A tyrosine on one of the target's helices sat at the heart of this binding site, with a light-chain loop of the starting antibody resting against it. The target was a PRD domain-containing protein from Lactobacillaceae, and the binder was an antibody Fv. Every structure and binding outcome described here was computed, and none was measured.

Target sequence: MHIVEAQMNQTIDDLDGLTQFIQKVIQILKYACHQEIDEHSAYYYRFVTHLRYLAQRISSNQISVEKTDSSMLEIIKLQYPDAYQAAEKVLNFIQNEYNCRLASDELIYLTIHIEKLIRHTNTN

Starting design: VH: QVQLVQSGAEVKKPGASVKVSCKASGYTITSYVQHWVRQAPGQGLEWMGRINPDGDDPKYAPRLQDRVTMTRDTSTSTVYMELSSLRSEDTAVYYCARPEGLELDYWGQGTTVTVSS VL: DVVMTQSPLSLPVTLGQPASISCKSSQSLEDPYAELLINWFQQRPGQSPRRLIYWLDDHDSGVPDRFSGSGSGTDFTLKISRVEAEDVGVYYCMQVFGAQNTFGQGTRLEIK

Predicted starting complex, target first:
Amino acid sequence: MHIVEAQMNQTIDDLDGLTQFIQKVIQILKYACHQEIDEHSAYYYRFVTHLRYLAQRISSNQISVEKTDSSMLEIIKLQYPDAYQAAEKVLNFIQNEYNCRLASDELIYLTIHIEKLIRHTNTN
Amino acid sequence: QVQLVQSGAEVKKPGASVKVSCKASGYTITSYVQHWVRQAPGQGLEWMGRINPDGDDPKYAPRLQDRVTMTRDTSTSTVYMELSSLRSEDTAVYYCARPEGLELDYWGQGTTVTVSS
Amino acid sequence: DVVMTQSPLSLPVTLGQPASISCKSSQSLEDPYAELLINWFQQRPGQSPRRLIYWLDDHDSGVPDRFSGSGSGTDFTLKISRVEAEDVGVYYCMQVFGAQNTFGQGTRLEIK
């Protein structure tokens, strides 16, 4: 259904809609990973930038999902199970909240971002 | 300990085929991607293709896809690359390699294939 | 197809001095996510290639701290803060896009 995505496009250009989207995703991560997130790190900034581009893809009605490399997803899932699980929850939230289907390679990118964010939050 | 051991050097005539083997130990080949990369004398690295963990859908570089076949034998933990219709420009060292991520990157020792008329 | 263009192709450096190698993608996908799939490889004379950097800026095991990766969009950089004799070799960037991997042409690092 494209109507919700079109309305979110209008809202996402407003600070409120984008801010709420990012805040909900960060809350999901804190819950799924059982830890605080360092919101002053370069990794946090890159993750938020990633979420902004993802919001743009949602608002452009990119409904179709096309797998590009299932082998990398399998490796990522095996090697980074906690980050993958968190990424899965974030993806499910987005798809359910905005009534859309995203490419499976979004799990790859989300997992890598989350793993880097988790790994570097607690080491310094 | 992960090792990738390749078959020995080959000398071929134009128009022939070559099949290079890469025996993997220290890991399960169905859990990782295996790549093939070649390097002509004095030249850079050229990615040739990969075999995915599922084994049935290899991906090839477009320049080579009509001439290259990548297969594996899980019972011997061996990956193969076959290149047909050889030309002098196919003279190169051929490497098998195991994949990216937090895991260490592993490369075979290389297999020299010389194509001479 | 994506093309990765390295510069310089030849890099003479004095021992102990910094070195910087640039890698430029011909086109970023519409998705900045692809920058996370940037890798850097080192090939010492007579040896197989070795990965140094994966996921843009993370070190492979045993890679010295003097190596660092960075970049965004289409522009990526490998830096060596202090070049040592064992750093002689050819350096390649590589980007993963969909079903394909793409190497740059290589940068030959030499001690002058």

That tyrosine was Tyr109. Antibody residues are marked HC (heavy chain) or LC (light chain) and numbered sequentially along each chain, while unmarked residues belong to the target. Each candidate was compared with the parent sequence, the best design up to that point.

## Candidate 1: LC 37 and 58

The first mutations were LC leucine 37 to isoleucine and LC aspartate 58 to proline. The leucine had rested against Tyr109, and the aspartate had formed salt bridges with Lys116 and Arg119. Predicted affinity was far lower, and the model found no reliable binding pose. Proline removes the charge and constrains the backbone, a plausible cause, though isoleucine's different branching may also have mattered.

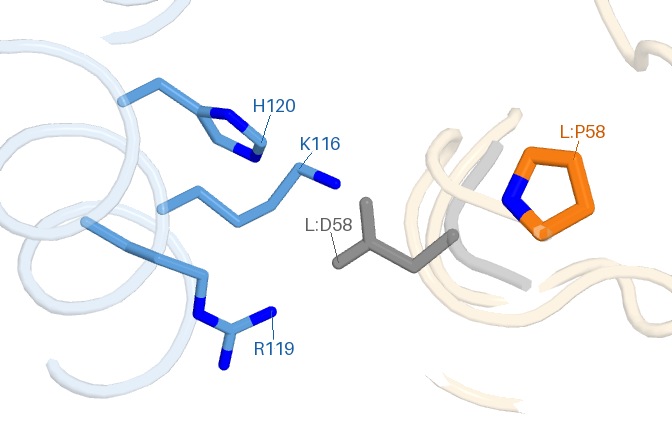
LC aspartate 58 to proline, overlaid on the parent's pose, with the old side chain gray, the new one orange, and target Lys116, Arg119 and His120 blue. Here and below, any dashes link polar atoms that lie close in one sampled model; a bond that most other predictions lack is treated as absent in the text.

## Candidate 2: LC 33 and 55

Two aromatics changed: LC tyrosine 33 to lysine and LC tryptophan 55 to glutamine. The tyrosine had contacted His50, Glu106 and Tyr109, hydrogen bonding to Glu106 and the backbones of His50 and Leu54. The tryptophan had lain against Tyr80, Ile112, Glu115 and Lys116.

Predicted affinity was about the same, and the parent sequence stayed. LC Lys33 still reached His50 and Tyr109, though near the like-charged Arg57, while LC Gln55 hydrogen bonded to Tyr80 and Arg119. New polar contacts may have offset the lost packing.

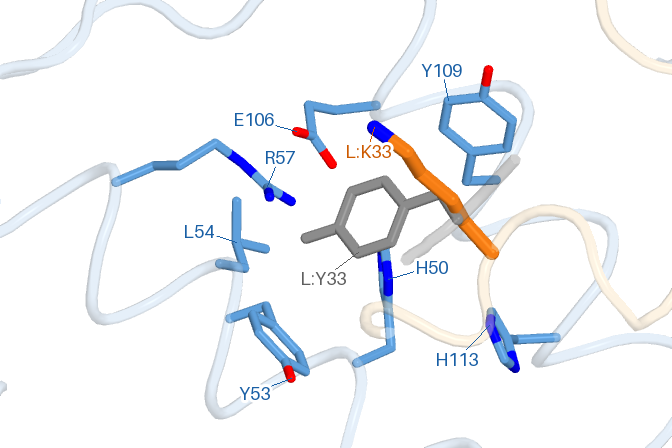
LC tyrosine 33 to lysine, with target His50, Arg57, Glu106 and Tyr109.

## Candidate 3: HC 31 and LC 98

HC serine 31 to arginine came with LC glycine 98 to methionine. The serine had only grazed Ile75, and the glycine Thr68 and Asp69. By the model, binding was about as likely as before, so neither was kept. HC Arg31 made a backbone hydrogen bond to Gln79 and LC Met98 brushed Lys67, but LC Asp31 lost its salt bridge to Arg57, perhaps cancelling those gains.

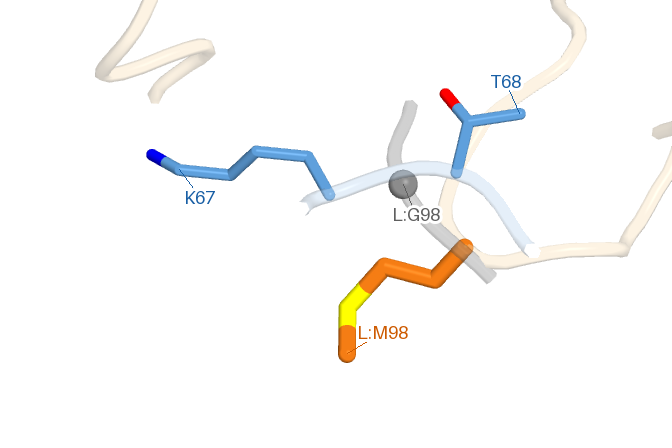
LC glycine 98 to methionine, with target Lys67 and Thr68.

## Candidate 4: HC 32 and LC 57

Next came HC tyrosine 32 to glutamate and LC aspartate 57 to glutamate. The tyrosine had scarcely reached Gln79, whereas the aspartate had paired with Arg46 and Lys116. Predicted affinity was essentially unchanged, leaving the parent sequence in place. HC Glu32 stayed peripheral and LC Glu57 kept both salt bridges, suggesting that either acid could serve at LC 57.

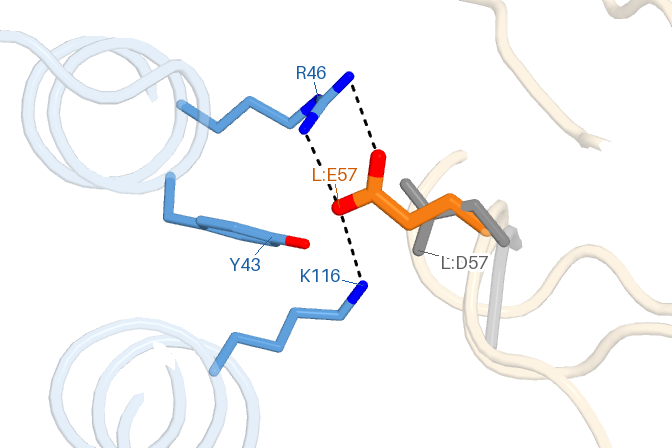
LC aspartate 57 to glutamate, with target Tyr43, Arg46 and Lys116.

## Candidate 5: LC 32 and 57

This candidate combined LC proline 32 to leucine, at a contact with Tyr53, and LC aspartate 57 to proline, at the salt bridges to Arg46 and Lys116. It was less likely to bind, by the model, and could not be placed with confidence. Losing the acid may have hurt, as could reshaping two loops by removing one proline and adding another.

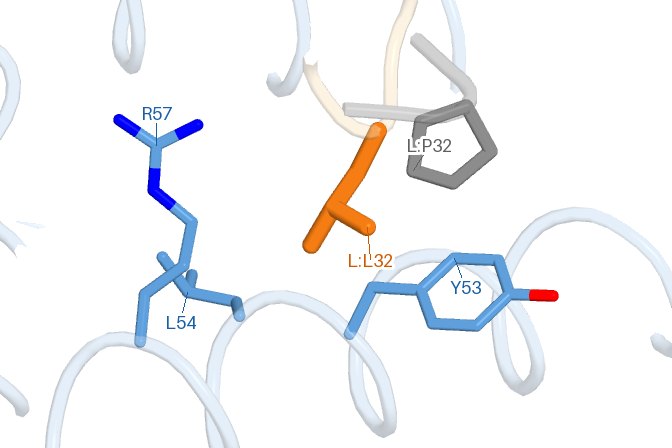
LC proline 32 to leucine, with target Tyr53, Leu54 and Arg57.

## Candidate 6: HC 52 and LC 37

The mutations were HC asparagine 52 to arginine and LC leucine 37 to tyrosine. The asparagine had hydrogen bonded to Ser71, and the leucine had leaned on Tyr109. Predicted affinity came out lower, with no dependable pose to inspect. Both replacements were larger, so crowding at either site was a possible explanation.

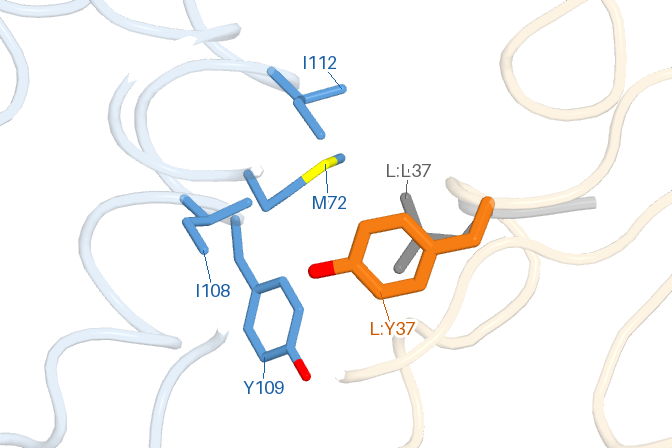
LC leucine 37 to tyrosine, with target Met72, Ile108, Tyr109 and Ile112.

## Candidate 7: LC 33 and 98

LC tyrosine 33 to glycine was paired with LC glycine 98 to leucine. The tyrosine had sat among His50, Glu106 and Tyr109, while the glycine had hardly reached Thr68 and Asp69. Predicted affinity was higher, and this became the parent sequence.

LC Gly33 made only faint contact, but LC Leu98 settled against Lys67 and LC Pro32 against Arg57. As in candidate 2, the tyrosine appeared dispensable despite its contacts. The gain could have come from the leucine, a loop freed to adjust, or both.

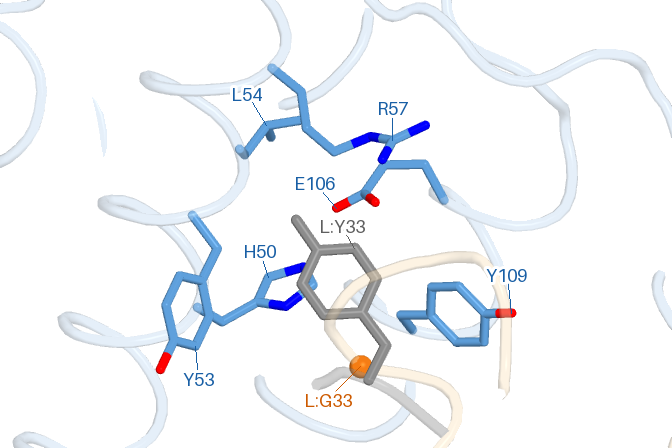
LC tyrosine 33 to glycine, with target His50, Arg57, Glu106 and Tyr109.

## Candidate 8: HC 32 and LC 58

Here the changes were HC tyrosine 32 to lysine and LC aspartate 58 to leucine. The tyrosine had skimmed Gln79. In the new parent, the aspartate had hydrogen bonded to Tyr43 and His120 and formed a salt bridge with Lys116. The model rated this candidate less likely to bind. HC Lys32 remained marginal, and LC Leu58 merely lay against Lys116, so the lost polar bonds seemed the likelier cause.

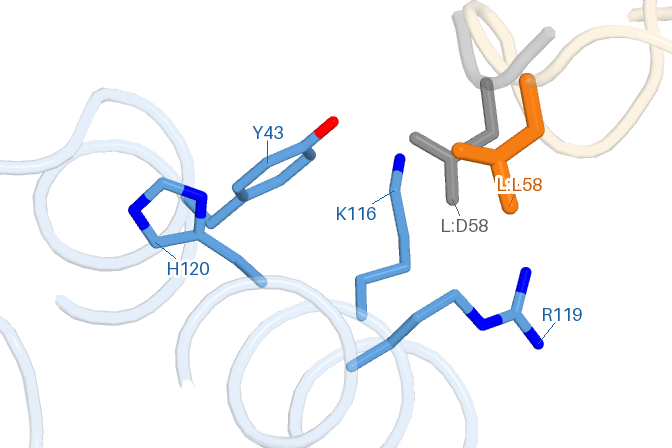
LC aspartate 58 to leucine, with target Tyr43, Lys116, Arg119 and His120.

## Candidate 9: LC 34 and 96

LC alanine 34 to tryptophan accompanied LC valine 96 to isoleucine. The alanine had fitted against Tyr109, and the valine had just reached Met72. The pair gave lower predicted affinity. LC Trp34 only brushed Tyr109, and LC Ile96 added nothing at Met72. The bulky ring may have been unable to sit where a methyl group had.

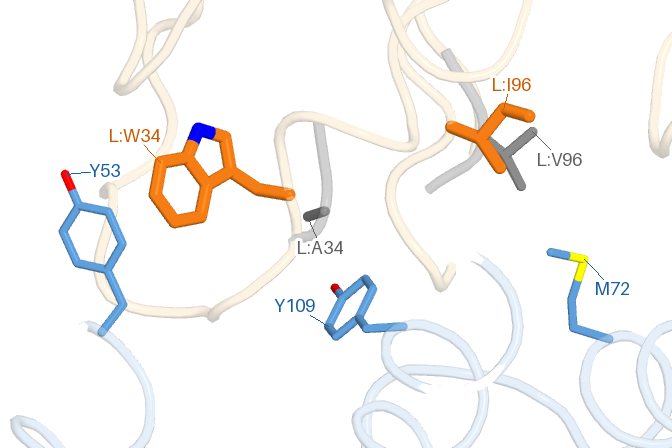
LC alanine 34 to tryptophan and LC valine 96 to isoleucine, with target Tyr53, Met72 and Tyr109.

## Candidate 10: HC 59 and LC 57

Two charged residues changed: HC lysine 59 to aspartate and LC aspartate 57 to glycine. The lysine had formed a salt bridge with Asp69, and the aspartate with Arg46 and Lys116. Binding was far less likely, by the model, and no trustworthy pose emerged. Electrostatics offered a plausible reason, since one mutation put an acid near an acid and the other deprived two basic residues of a partner.

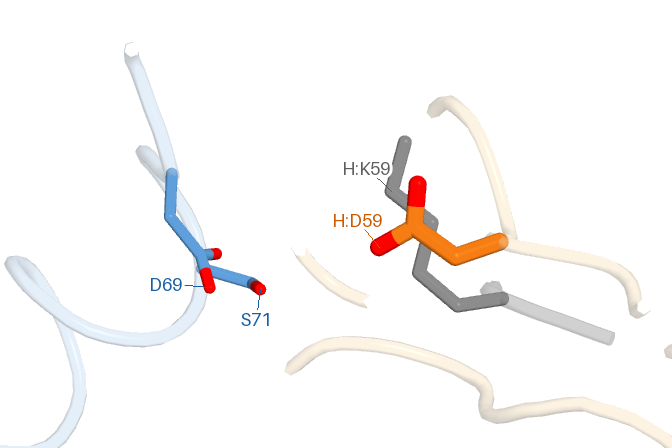
HC lysine 59 to aspartate, with target Asp69 and Ser71.

## Candidate 11: LC 34 and 58

This candidate carried LC alanine 34 to glutamate and LC aspartate 58 to glutamate. The alanine had touched Tyr109, and the aspartate had bonded to Tyr43, Lys116 and His120. Its predicted affinity was higher, and both mutations entered the parent sequence.

LC Glu34 formed a salt bridge with Lys67. LC Glu58 paired with both Lys116 and Arg119 while still hydrogen bonding to His120, and Arg46 switched its salt bridge from LC Asp57 to LC Glu35. Added charge and longer reach probably suited this basic surface, though neither mutation was tested alone.

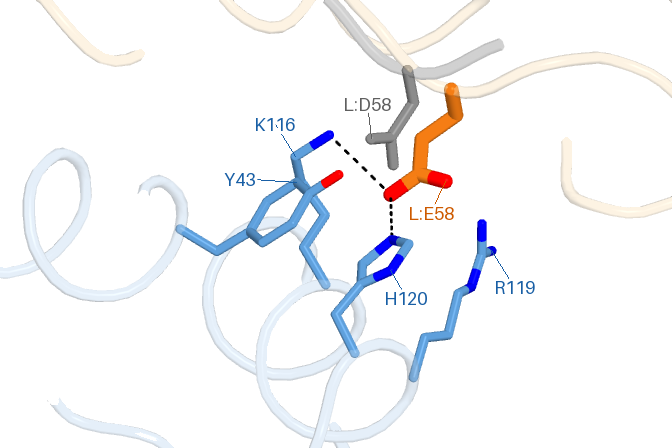
LC aspartate 58 to glutamate, with target Tyr43, Lys116, Arg119 and His120.

## Candidate 12: HC 102 and LC 33

HC leucine 102 to asparagine came with LC glycine 33 to methionine. Both old residues had made only light contact, the leucine with Gln79 and Tyr80 and the glycine with His50 and Tyr109. Predicted affinity was much lower. HC Asn102 met Ile76 and LC Met33 rested on His50 and Tyr109, but the salt bridges from HC Lys59 to Asp69 and LC Glu34 to Lys67 disappeared. The local gains may have cost a better fit elsewhere.

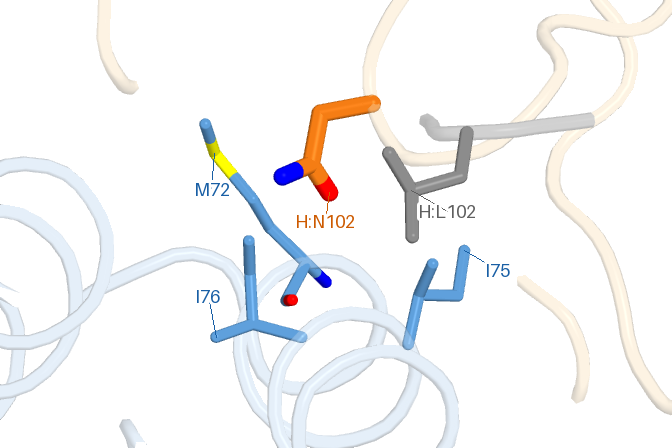
HC leucine 102 to asparagine, with the parent overlaid on the new pose, beside target Met72, Ile75 and Ile76.

## Candidate 13: HC 102 and LC 31

The mutations were HC leucine 102 to glutamate and LC aspartate 31 to threonine. The leucine had grazed Gln79 and Tyr80. The aspartate had touched Tyr53 and Tyr109 and paired with Arg57, while lying near the like-charged Glu106. By the model, the result was less likely to bind. HC Glu102 found no consistent partner, and LC Thr31 scarcely reached Arg57. The lost salt bridge and the loss of a hydrophobic side chain could both have contributed.

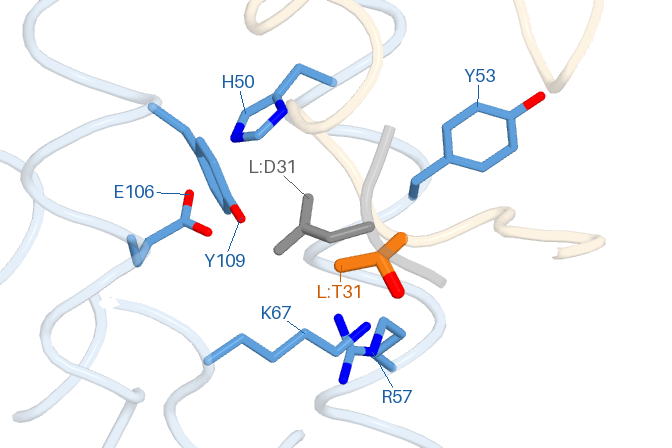
LC aspartate 31 to threonine, with target Tyr53, Arg57, Glu106 and Tyr109.

## Candidate 14: HC 33 and LC 96

HC valine 33 to phenylalanine was combined with LC valine 96 to serine. The HC valine had touched Ile75, while the LC valine had no stable target contact. Higher predicted affinity made this the new parent sequence.

HC Phe33 spanned Ser71, Met72 and Ile75, and HC Leu102 now nestled against Met72, Ile76 and Ile108. This hydrophobic packing apparently outweighed losing the salt bridges from HC Arg50 and HC Lys59 to Asp69. LC Ser96 still had no stable contact, but might have helped indirectly.

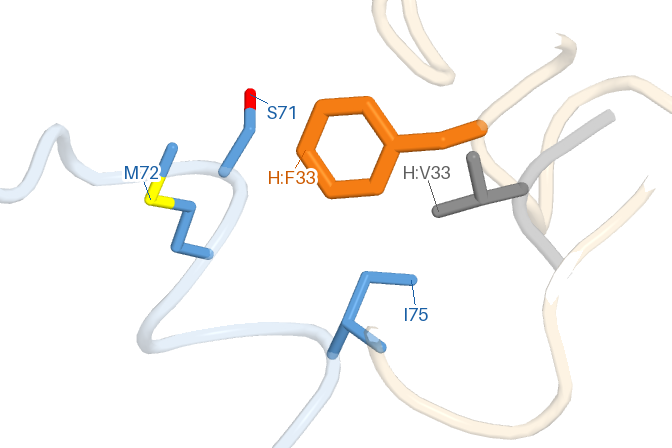
HC valine 33 to phenylalanine, with target Ser71, Met72 and Ile75.

## Candidate 15: HC 50 and 53

HC arginine 50 to phenylalanine was paired with HC proline 53 to alanine. The arginine had lightly touched Asp69 and Met72, and the proline had sat against Ile75. The model put affinity far lower. HC Phe50 only skimmed Ser71, as HC Ala53 did Glu74. HC Leu102 left Ile108, and LC Glu30 lost its bonds to Tyr53 and Lys67. Losses across both chains suggested that one or both old residues had helped position the antibody.

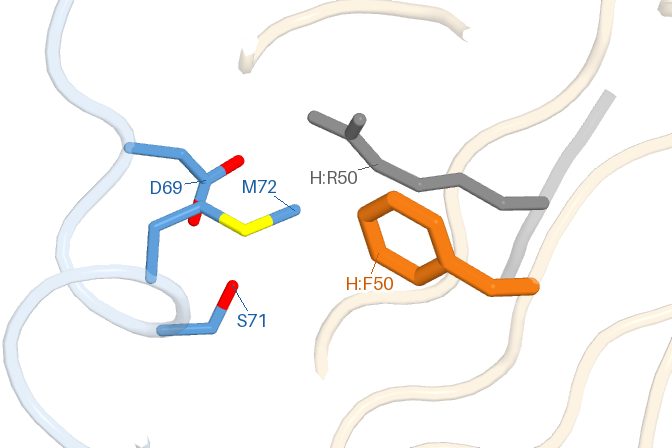
HC arginine 50 to phenylalanine, with target Asp69, Ser71 and Met72.

## The best design

Candidate 14 was the best overall, with far higher predicted affinity than the start. It carried LC Gly33 and LC Leu98 from candidate 7, LC Glu34 and LC Glu58 from candidate 11, and its own HC Phe33 and LC Ser96.

Final design: VH: QVQLVQSGAEVKKPGASVKVSCKASGYTITSYFQHWVRQAPGQGLEWMGRINPDGDDPKYAPRLQDRVTMTRDTSTSTVYMELSSLRSEDTAVYYCARPEGLELDYWGQGTTVTVSS VL: DVVMTQSPLSLPVTLGQPASISCKSSQSLEDPGEELLINWFQQRPGQSPRRLIYWLDEHDSGVPDRFSGSGSGTDFTLKISRVEAEDVGVYYCMQSFLAQNTFGQGTRLEIK

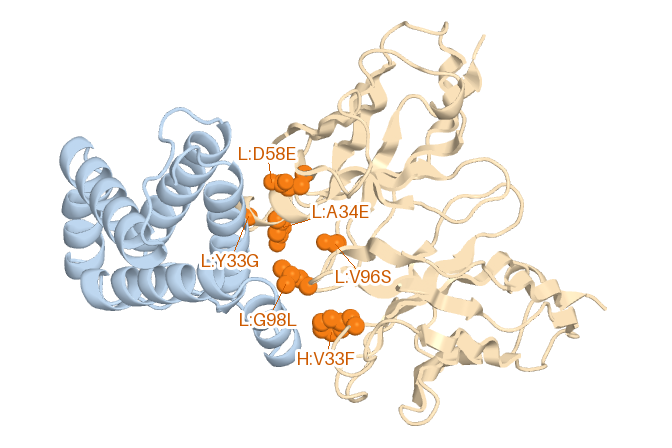
The final complex, with the target pale blue, the antibody pale orange, and side chains that differ from the start as orange spheres.

## What this target wanted

Because mutations came in pairs, preferences at single positions remained inferences. The predictions favored acidic light-chain residues facing the target's basic ones: LC Asp31 at Arg57, LC Glu30 and LC Glu34 at Lys67, LC Glu35 at Arg46, either acid at LC 57 for Lys116, and LC Glu58 at Lys116 and Arg119.

They also favored hydrophobic cover over Met72, Ile75 and Ile76, supplied by HC Phe33, HC Pro53, HC Leu102 and LC Leu98. LC Leu37 covered Tyr109, and LC Leu36 and LC Trp55 met Ile112, although glutamine was tolerated at LC 55. Glycine was enough at LC 33.

The predictions argued against designs that removed the acids at LC 31, 57 or 58, put large aromatics at LC 34 or 37, made HC 102 polar, or replaced HC Arg50 and HC Pro53 together.